# Fitting a minibinder to a DUF424 domain-containing protein

The surface covered by this binder is a patch of beta strands bordered by loops and short helical stretches, where aromatic and aliphatic side chains mingle with polar and charged ones. It belongs to a DUF424 domain-containing protein, and the binder is a helical miniprotein of 93 residues.

Target sequence: MWSLRCQTSNKTYLGNFMEVHIKIYETPGDVLIAVCDEDILGKKFFFNDVIFEVKESFYKGERKNLEEIKPILERATILNLVGVETVKKCIEWGFIKKNNVIKVGKTVHARRRNRLFLLIKT

Starting binder: MIKKKLKYFKKLIKILEESDNAIELEESLNFFWLVYKPEIKDDMKEIVKLLSKDEKKILKNLTLSSGGKEFKKFKKVFIKAIKKYIKELEKKQ

Folding the sequences together gives this model.
């Protein structure tokens, strides 16, 4: 257990030097913020007989240290999150609940407010 | 306007056709929805009304964890309903 934390310690011991991509989509009624761990941008993950891609067109944004984004995320009305480190921090900060997390191969996806189901289930 | 709504629903069909899973679709529709939602909210209610009881169940049962088979069934049902609605809008034009 401790050795796994030490193996990722460059990110942890250096004050959470983990970088993320953060992209903000603003409209008059909503602020959508998409965040992914820097190291998984553009990667594909297999789960439930489908492939999920962390698409650059949706997730590629400004690079920021993960610890710096908390005040930015407070403005979101919609969150789309991909990556173990991003999702872990957002749970710790209270932006999402653990039961909103989906395992997607070796990574995780979480969201706050699912527009697809709101559109269909009305 | 009807012309603007037809453009929106044709774009929605294209997004549905190009998506291979529920997470991908949800992400694409967030982008689409941010631009078009106010214009199509009532139309979406009418589209759902075109569905049979069984078809409504297929749409309502989709989750972000749904597999490829369930997602393909959802796409077929949803696209069919949207196309039927487009045909109704075109008659009013």
């Amino acid at each position: 257990m401790w050795s796994l934390r030490c193996q990722t310690s460059n990110k942890t011991y250096l004050g959470n030097f983990m970088e993320v991509h953060i992209k903000i989509y603003e409209t008059p009624g909503d602020v959508l913020i998409a965040v992914c761990d820097e190291d998984i941008l553009g990667k594909k993950f297999f789960f439930n007989d489908v492939i999920f891609e962390v698409k650059e067109s949706f997730y590629k944004g400004e690079r920021k240290n993960l610890e710096e984004i908390k005040p930015i995320l407070e403005r979101a009305t919609i969150l789309n999150l991909v990556g173990v480190e991003t999702v872990k921090k957002c749970i710790e900060w209270g932006f999402i609940k653990k039961n909103n997390v989906i395992k997607v191969g070796k990574t995780v996806h979480a969201r706050r407010r699912n527009r697809l189901f709101l559109l269909i289930k009305t | 306007m009807i012309k603007k709504k037809l453009k929106y629903f044709k774009k929605l069909i294209k997004i549905l056709e190009e998506s291979d899973n529920a997470i991908e679709l949800e992400e694409s529709l967030n982008f689409f929805w941010l631009v078009y939602k106010p214009e199509i909210k009532d139309d979406m209610k009418e589209i759902v009304k075109l569905l049979s009881k069984d078809e409504k169940k297929i749409l309502k049962n989709l989750t972000l964890s749904s597999g490829g088979k369930e997602f393909k069934k959802f796409k077929k049902v949803f696209i069919k309903a949207i196309k039927k609605y487009i045909k109704e809008l075109e008659k009013k034009q």

Every structure and outcome here comes from computation, with nothing measured in an experiment. Each mutant is built from the current lead and compared with it, and its changes carry forward only if it does better.

## Helix 2 and the flanking loops

What does N30Y, in the binder's helix 2, do together with the loop change G67R? Written as changes, these are N30->Y + G67->R.

Result: Computed binding goes down sharply. In the lead, binder N30 hydrogen-bonds to target N80 and rests against target L32, while binder G67 only grazes the target's N48–V50 stretch. The mutant cannot be placed reliably, so crowding by either larger side chain is only a guess.

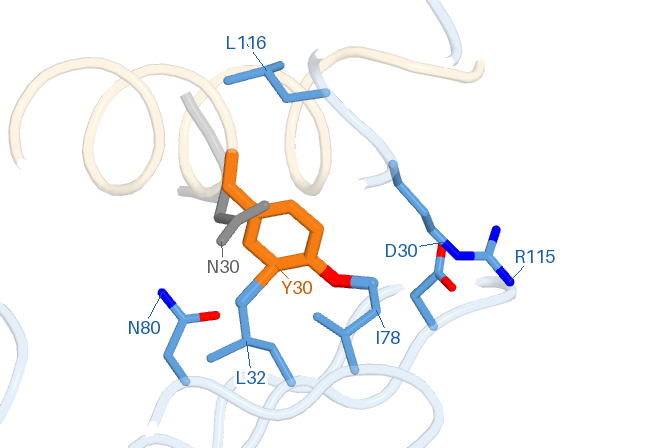
N30->Y near target L32, I78 and N80, with the old side chain gray, the new one orange and target residues blue. Throughout, dashed lines are the polar contacts of just the one model drawn; the text goes by what most predictions agree on, which may be fewer bonds.

How does the binder respond to E26->A + E27->I + G68->F?

Result: The modelled interface deteriorates. Binder E26 hydrogen-bonds to target N80, E27 to target Y59 and H109, and the backbone of G68 to target D49. Alanine and isoleucine cannot supply those side-chain bonds, which may matter, but the mutant has no dependable pose to inspect.

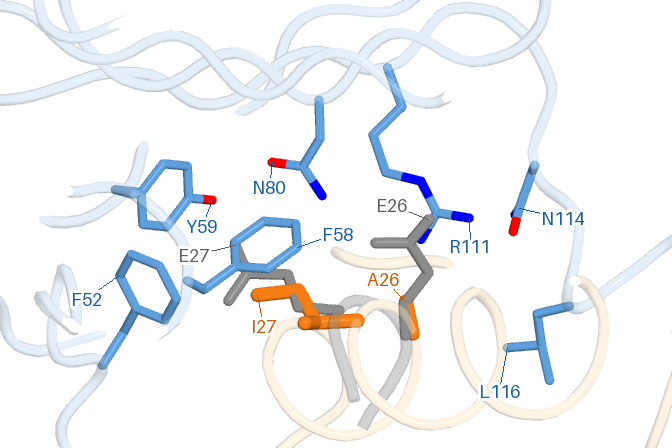
E26->A and E27->I with target F52, F58, Y59 and N80.

What happens with N21->V + F78->M, in a loop and helix 5?

Result: There is a large drop in computed binding, and the binding mode becomes uncertain. Binder N21 lies against target V50 and hydrogen-bonds to the backbone of I51, which a valine side chain cannot do. Methionine also removes the binder ring that contacts target I120.

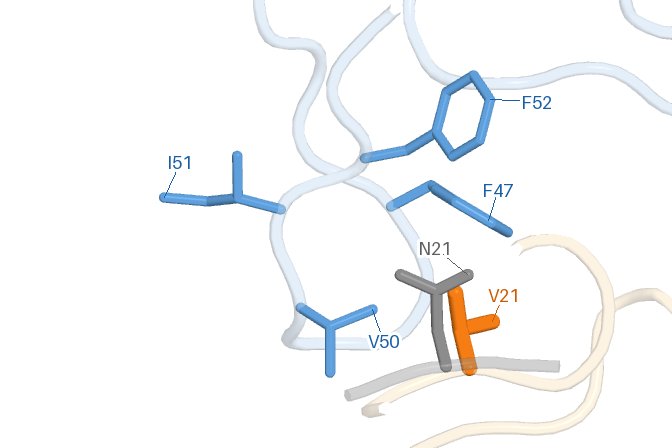
N21->V beside target F47, V50, I51 and F52.

How does N21->M + W33->E + L62->R fare?

Result: The modelled interface deteriorates badly, leaving no trustworthy pose. Again binder position 21 loses its polar group. Glutamate replaces a tryptophan that leans on target R115 and L119, and arginine adds positive charge where binder L62 brushes target K121. Any of these could be responsible.

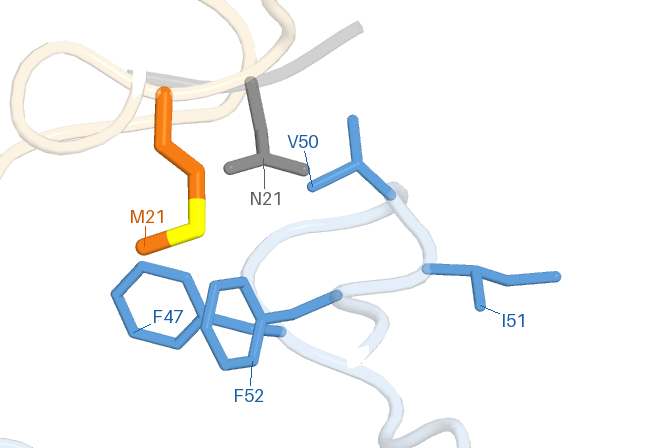
N21->M with target V50 and I51 among its neighbours.

What about K60->I + T63->V, in helix 4 and the following loop?

Result: Computed binding falls steeply. Binder K60 bonds to target K121 through its backbone, and T63 only skims target F117. These light contacts do not explain the loss, and the mutant's placement is unresolved.

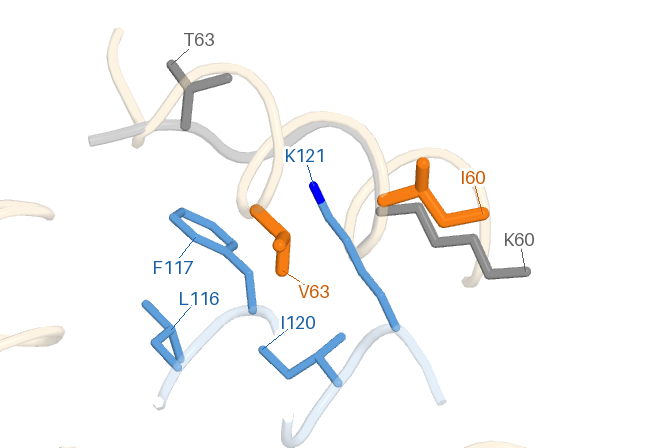
K60->I and T63->V, laid onto the earlier design's pose, near target F117, I120 and K121.

## The middle of the site and its helical rim

What follows from E26->K + E27->L in helix 2?

Result: A much poorer modelled interface, with no settled pose. Leucine could suit the target rings F52, F58 and Y59 around binder E27, but it cannot make that residue's hydrogen bonds. Lysine at binder position 26 reverses a charge near the target's arginines, so repulsion is plausible too.

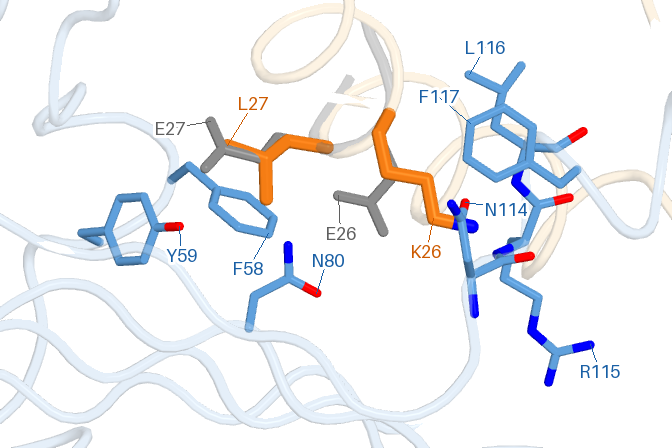
E26->K and E27->L, laid onto the earlier design's pose, with target F58, Y59, N80 and R115.

What is the effect of E27->D + L59->M?

Result: Computed binding goes down. Binder D27 keeps the bonds to target Y59 and H109 and adds one to N80, but no longer touches F52. Binder E26 shifts from target N80 to the backbone of R115 and L116, while M59 contacts target I120 as leucine did. The shorter acid may fill its aromatic surroundings less well.

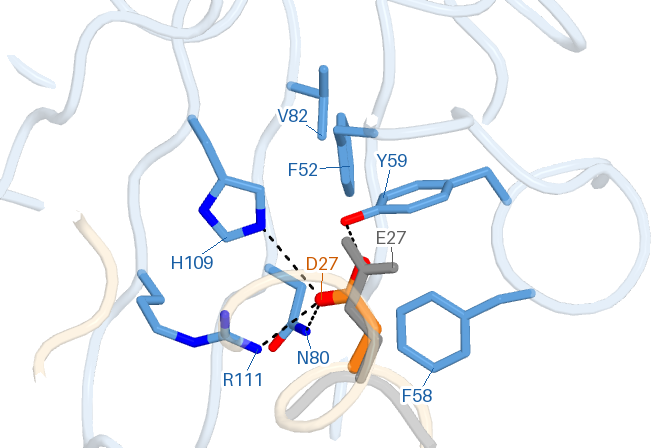
E27->D among target F52, F58, Y59, N80 and H109.

Where does E27->K + F31->L take the design?

Result: The modelled interface gets worse, and no reliable pose emerges. Lysine cannot accept hydrogen bonds as binder E27 can, and leucine removes the ring that binder F31 sets against target Y25. Their separate effects are unknown.

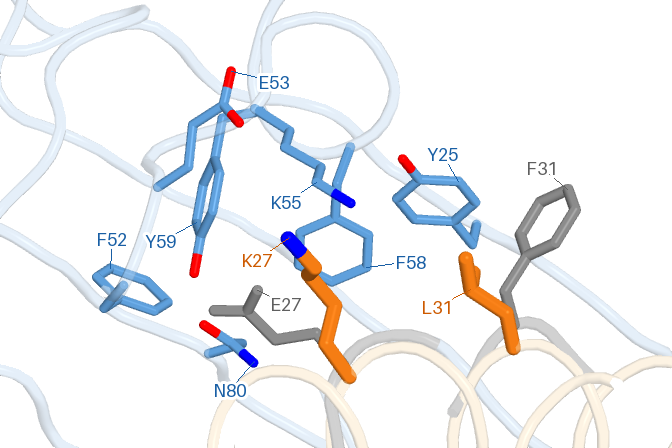
E27->K and F31->L with target Y25, F52, F58 and Y59.

What comes of I40->V + M44->I, in a loop and helix 3?

Result: Computed binding goes up, and this mutant becomes the current lead. Binder I44 touches target L119 just as methionine did, and position 40 has no lasting target contact either way. Binder E26 loses its bond to target N80, and E24 loses its packing against target K55. The contacts do not account for the gain.

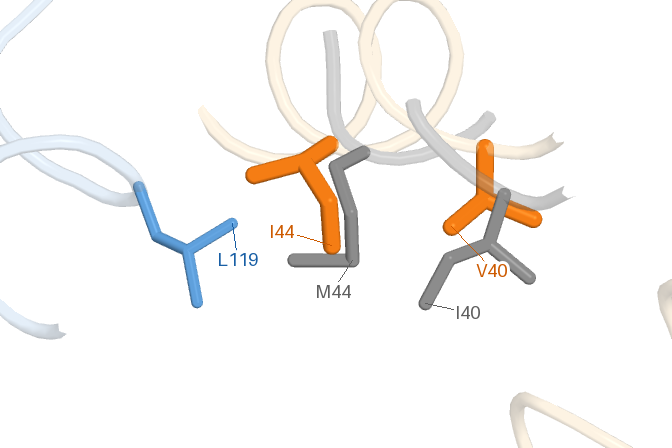
M44->I and I40->V, shown with target L119.

How does the new lead take K45->Q + L64->N?

Result: The modelled interface deteriorates. Binder L64 nestles against target I102, R111 and F117, whereas asparagine only grazes N48, and binder G68 loses its backbone bond to target D49. New contacts, including binder Q45 with target L119, apparently fail to make up for that hydrophobic packing.

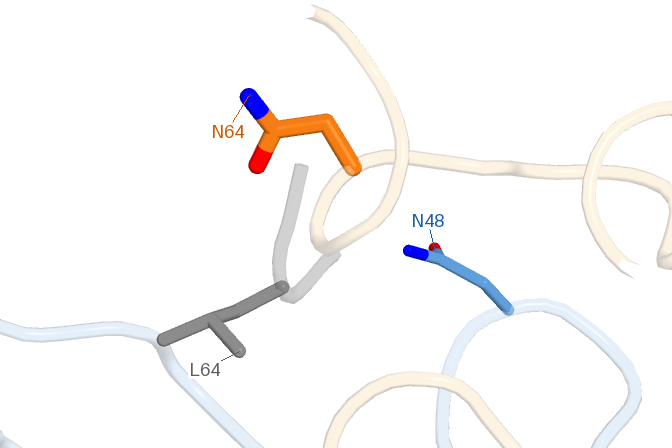
L64->N near target N48, with the old binder laid onto the new pose.

What does L29->E + L64->G do?

Result: Computed binding drops a long way, and the pose is uncertain. Glycine removes the binder side chain that meets target I102 and F117, consistent with the asparagine mutant. However, glutamate also puts a charge where binder L29 lightly touches the hydrophobic target L116.

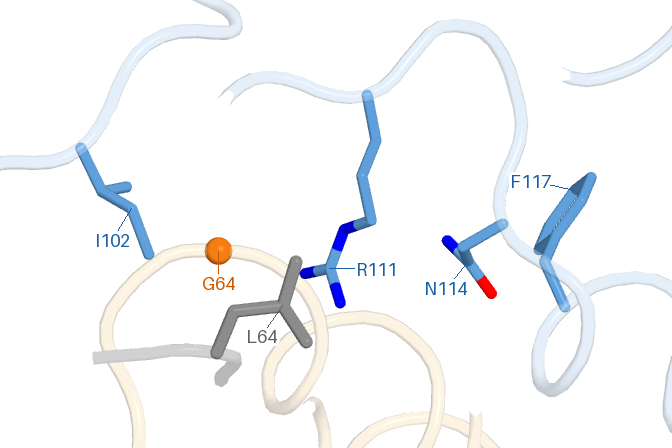
L64->G with target I102, R111, N114 and F117.

And E26->K + I44->R?

Result: The modelled interface is far worse, with no convincing placement. In the current lead, binder E26 forms a salt bridge with target R111, so lysine probably turns attraction into repulsion. Arginine also replaces the binder's nonpolar partner for target L119.

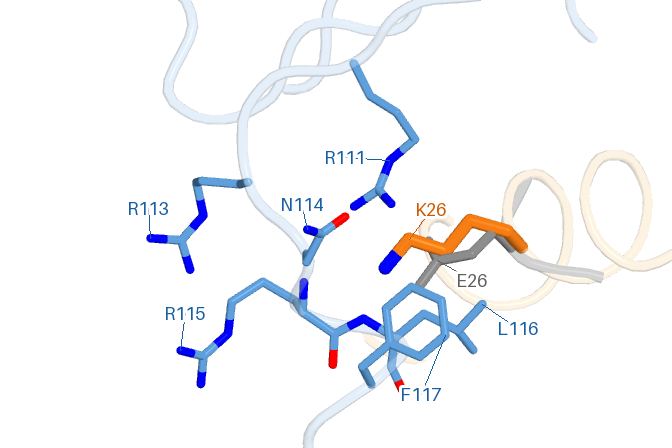
E26->K near target R111, N114 and R115.

## The strand face and the loop at N48

What happens with W33->Y + S66->A?

Result: The modelled interface improves, and both changes carry forward. In the current lead, binder W33 has no persistent target contact, but tyrosine settles against target I78 and R115, perhaps because the smaller ring fits better. Binder A66 lightly touches target F47 and V50 as well as N48. Binder I23 also reaches target V104, and K37 bonds to target T27, so the credit cannot be pinned on one change.

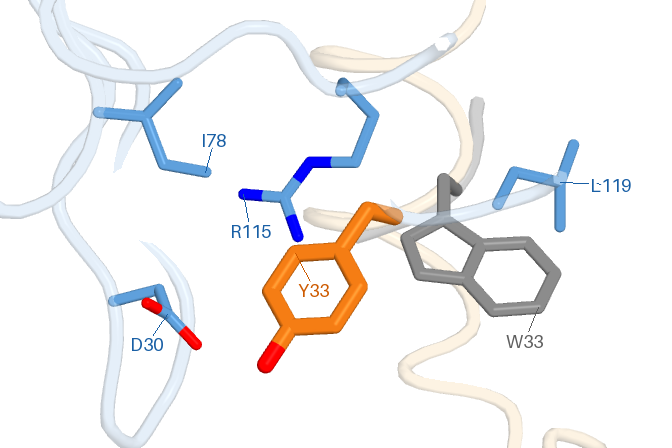
W33->Y with target D30, I78, R115 and L119.

How does E24->D + E27->L compare?

Result: Computed binding goes down heavily. Binder D24 no longer makes the salt bridge to target K55, probably for lack of reach. Binder L27 still touches target F58 and Y59, but loses F52 and the hydrogen bonds to Y59 and H109. Binder E26 picks up target H109, while N30 loses its bond to target N80. Packing alone seems a poor substitute for these polar contacts.

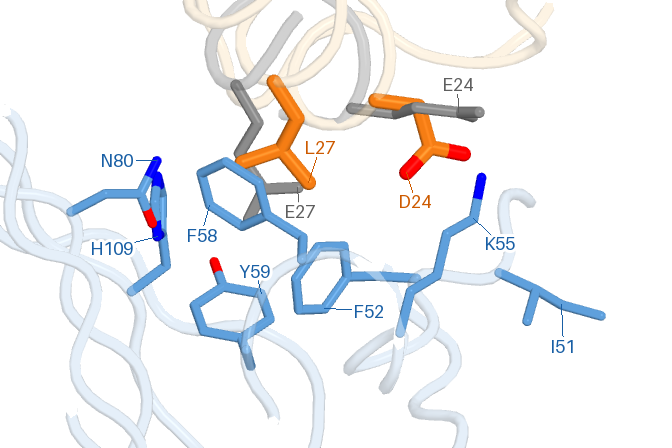
E24->D and E27->L with target F52, K55, F58, Y59 and H109.

What is the outcome of E26->K + N30->Q?

Result: A severe deterioration of the modelled interface, with the pose left in doubt. Binder E26 now hydrogen-bonds to the backbone of target R115 and L116, a role that suits a carboxylate better than lysine. Binder N30 bonds to target N80 and R115, and glutamine may be too long for that arrangement.

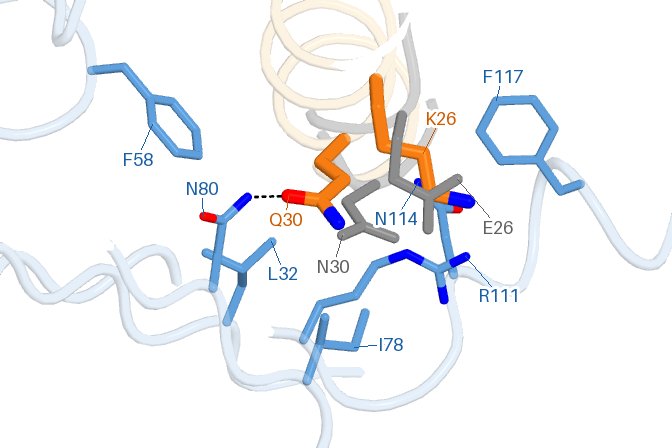
E26->K and N30->Q with target I78, N80, R111 and N114.

What about N30->D + F31->I?

Result: Computed binding goes up, giving a new lead. Binder D30 keeps the bond to target N80 and forms salt bridges with R111 and R115. Binder I31 retains target Y25 and adds F58. The gain comes even though binder E27 loses its bond to target H109 and I23 loses target V104. Adding negative charge without bulk is a likely reason, though the isoleucine may contribute.

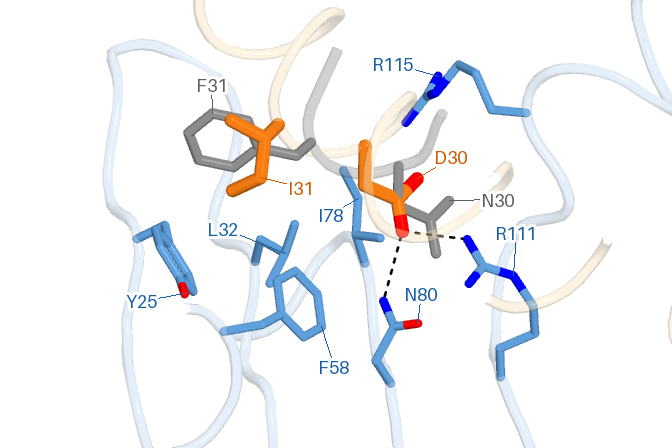
N30->D and F31->I with target Y25, F58, N80, R111 and R115.

How does F32->L + V48->K + S65->T turn out?

Result: The modelled interface improves, and all three changes are kept. Binder V48 only brushes target I120, whereas the longer lysine lies against it and hydrogen-bonds to its backbone. Binder T65 keeps the backbone bond to target N48 and adds contact with I102, plausibly through its extra methyl group. Binder position 32 has no sustained target contact before or after.

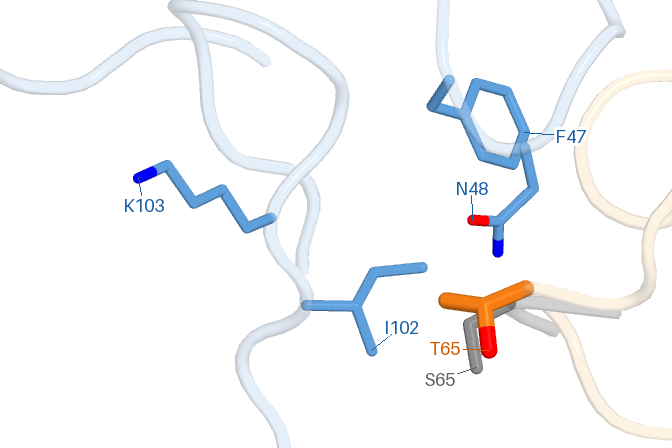
S65->T beside target F47, N48, I102 and K103.

## The whole interface

That mutant is the best design overall, with a confidently predicted interface and computed binding far above the start. It carries N30->D + F31->I + F32->L + W33->Y + I40->V + M44->I + V48->K + S65->T + S66->A.

Final binder: MIKKKLKYFKKLIKILEESDNAIELEESLDILYLVYKPEVKDDIKEIKKLLSKDEKKILKNLTLTAGGKEFKKFKKVFIKAIKKYIKELEKKQ

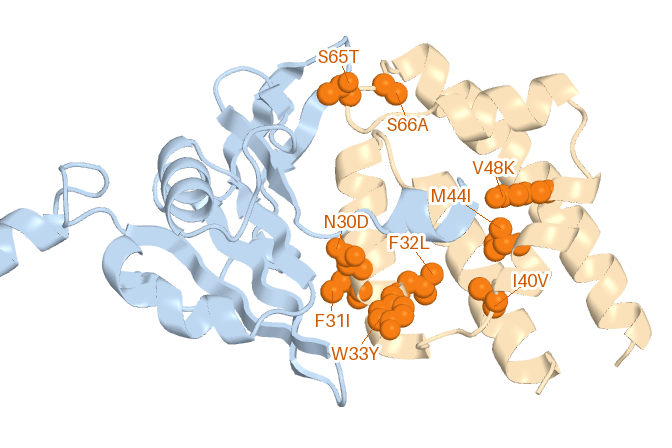
The whole final complex, with the target pale blue, the binder pale orange and side chains that differ from the start as orange spheres.

## What this target wants from a binder

Every mutant combines changes, so preferences at single positions are inferences. The predictions favor an acidic face on the binder's helix 2. E26 and D30 pair with target R111, with D30 also engaging R115 and N80. E27 sits among target F52, F58 and Y59 and bonds to Y59, while E24 reaches target K55.

Around these acids, the predictions favor nonpolar packing. Binder I23 meets target F47, F52 and I102, I31 meets Y25 and F58, Y33 meets I78 and R115, and L34 lies across Y25 and L32 of the target. Binder I44, F74 and F78 cover the target's L116, L119 and I120, and L64 and T65 cover I102. At the edges, binder N21 and K48 bond to the target backbone at I51 and I120, and the backbones of T65 and G68 hold target N48 and D49.

The predictions argue against lysine at binder position 26, any of the tested replacements for E27, and side chains larger than asparagine at position 30. They also disfavor a nonpolar residue at 21, arginine at 44, and asparagine or glycine in place of L64.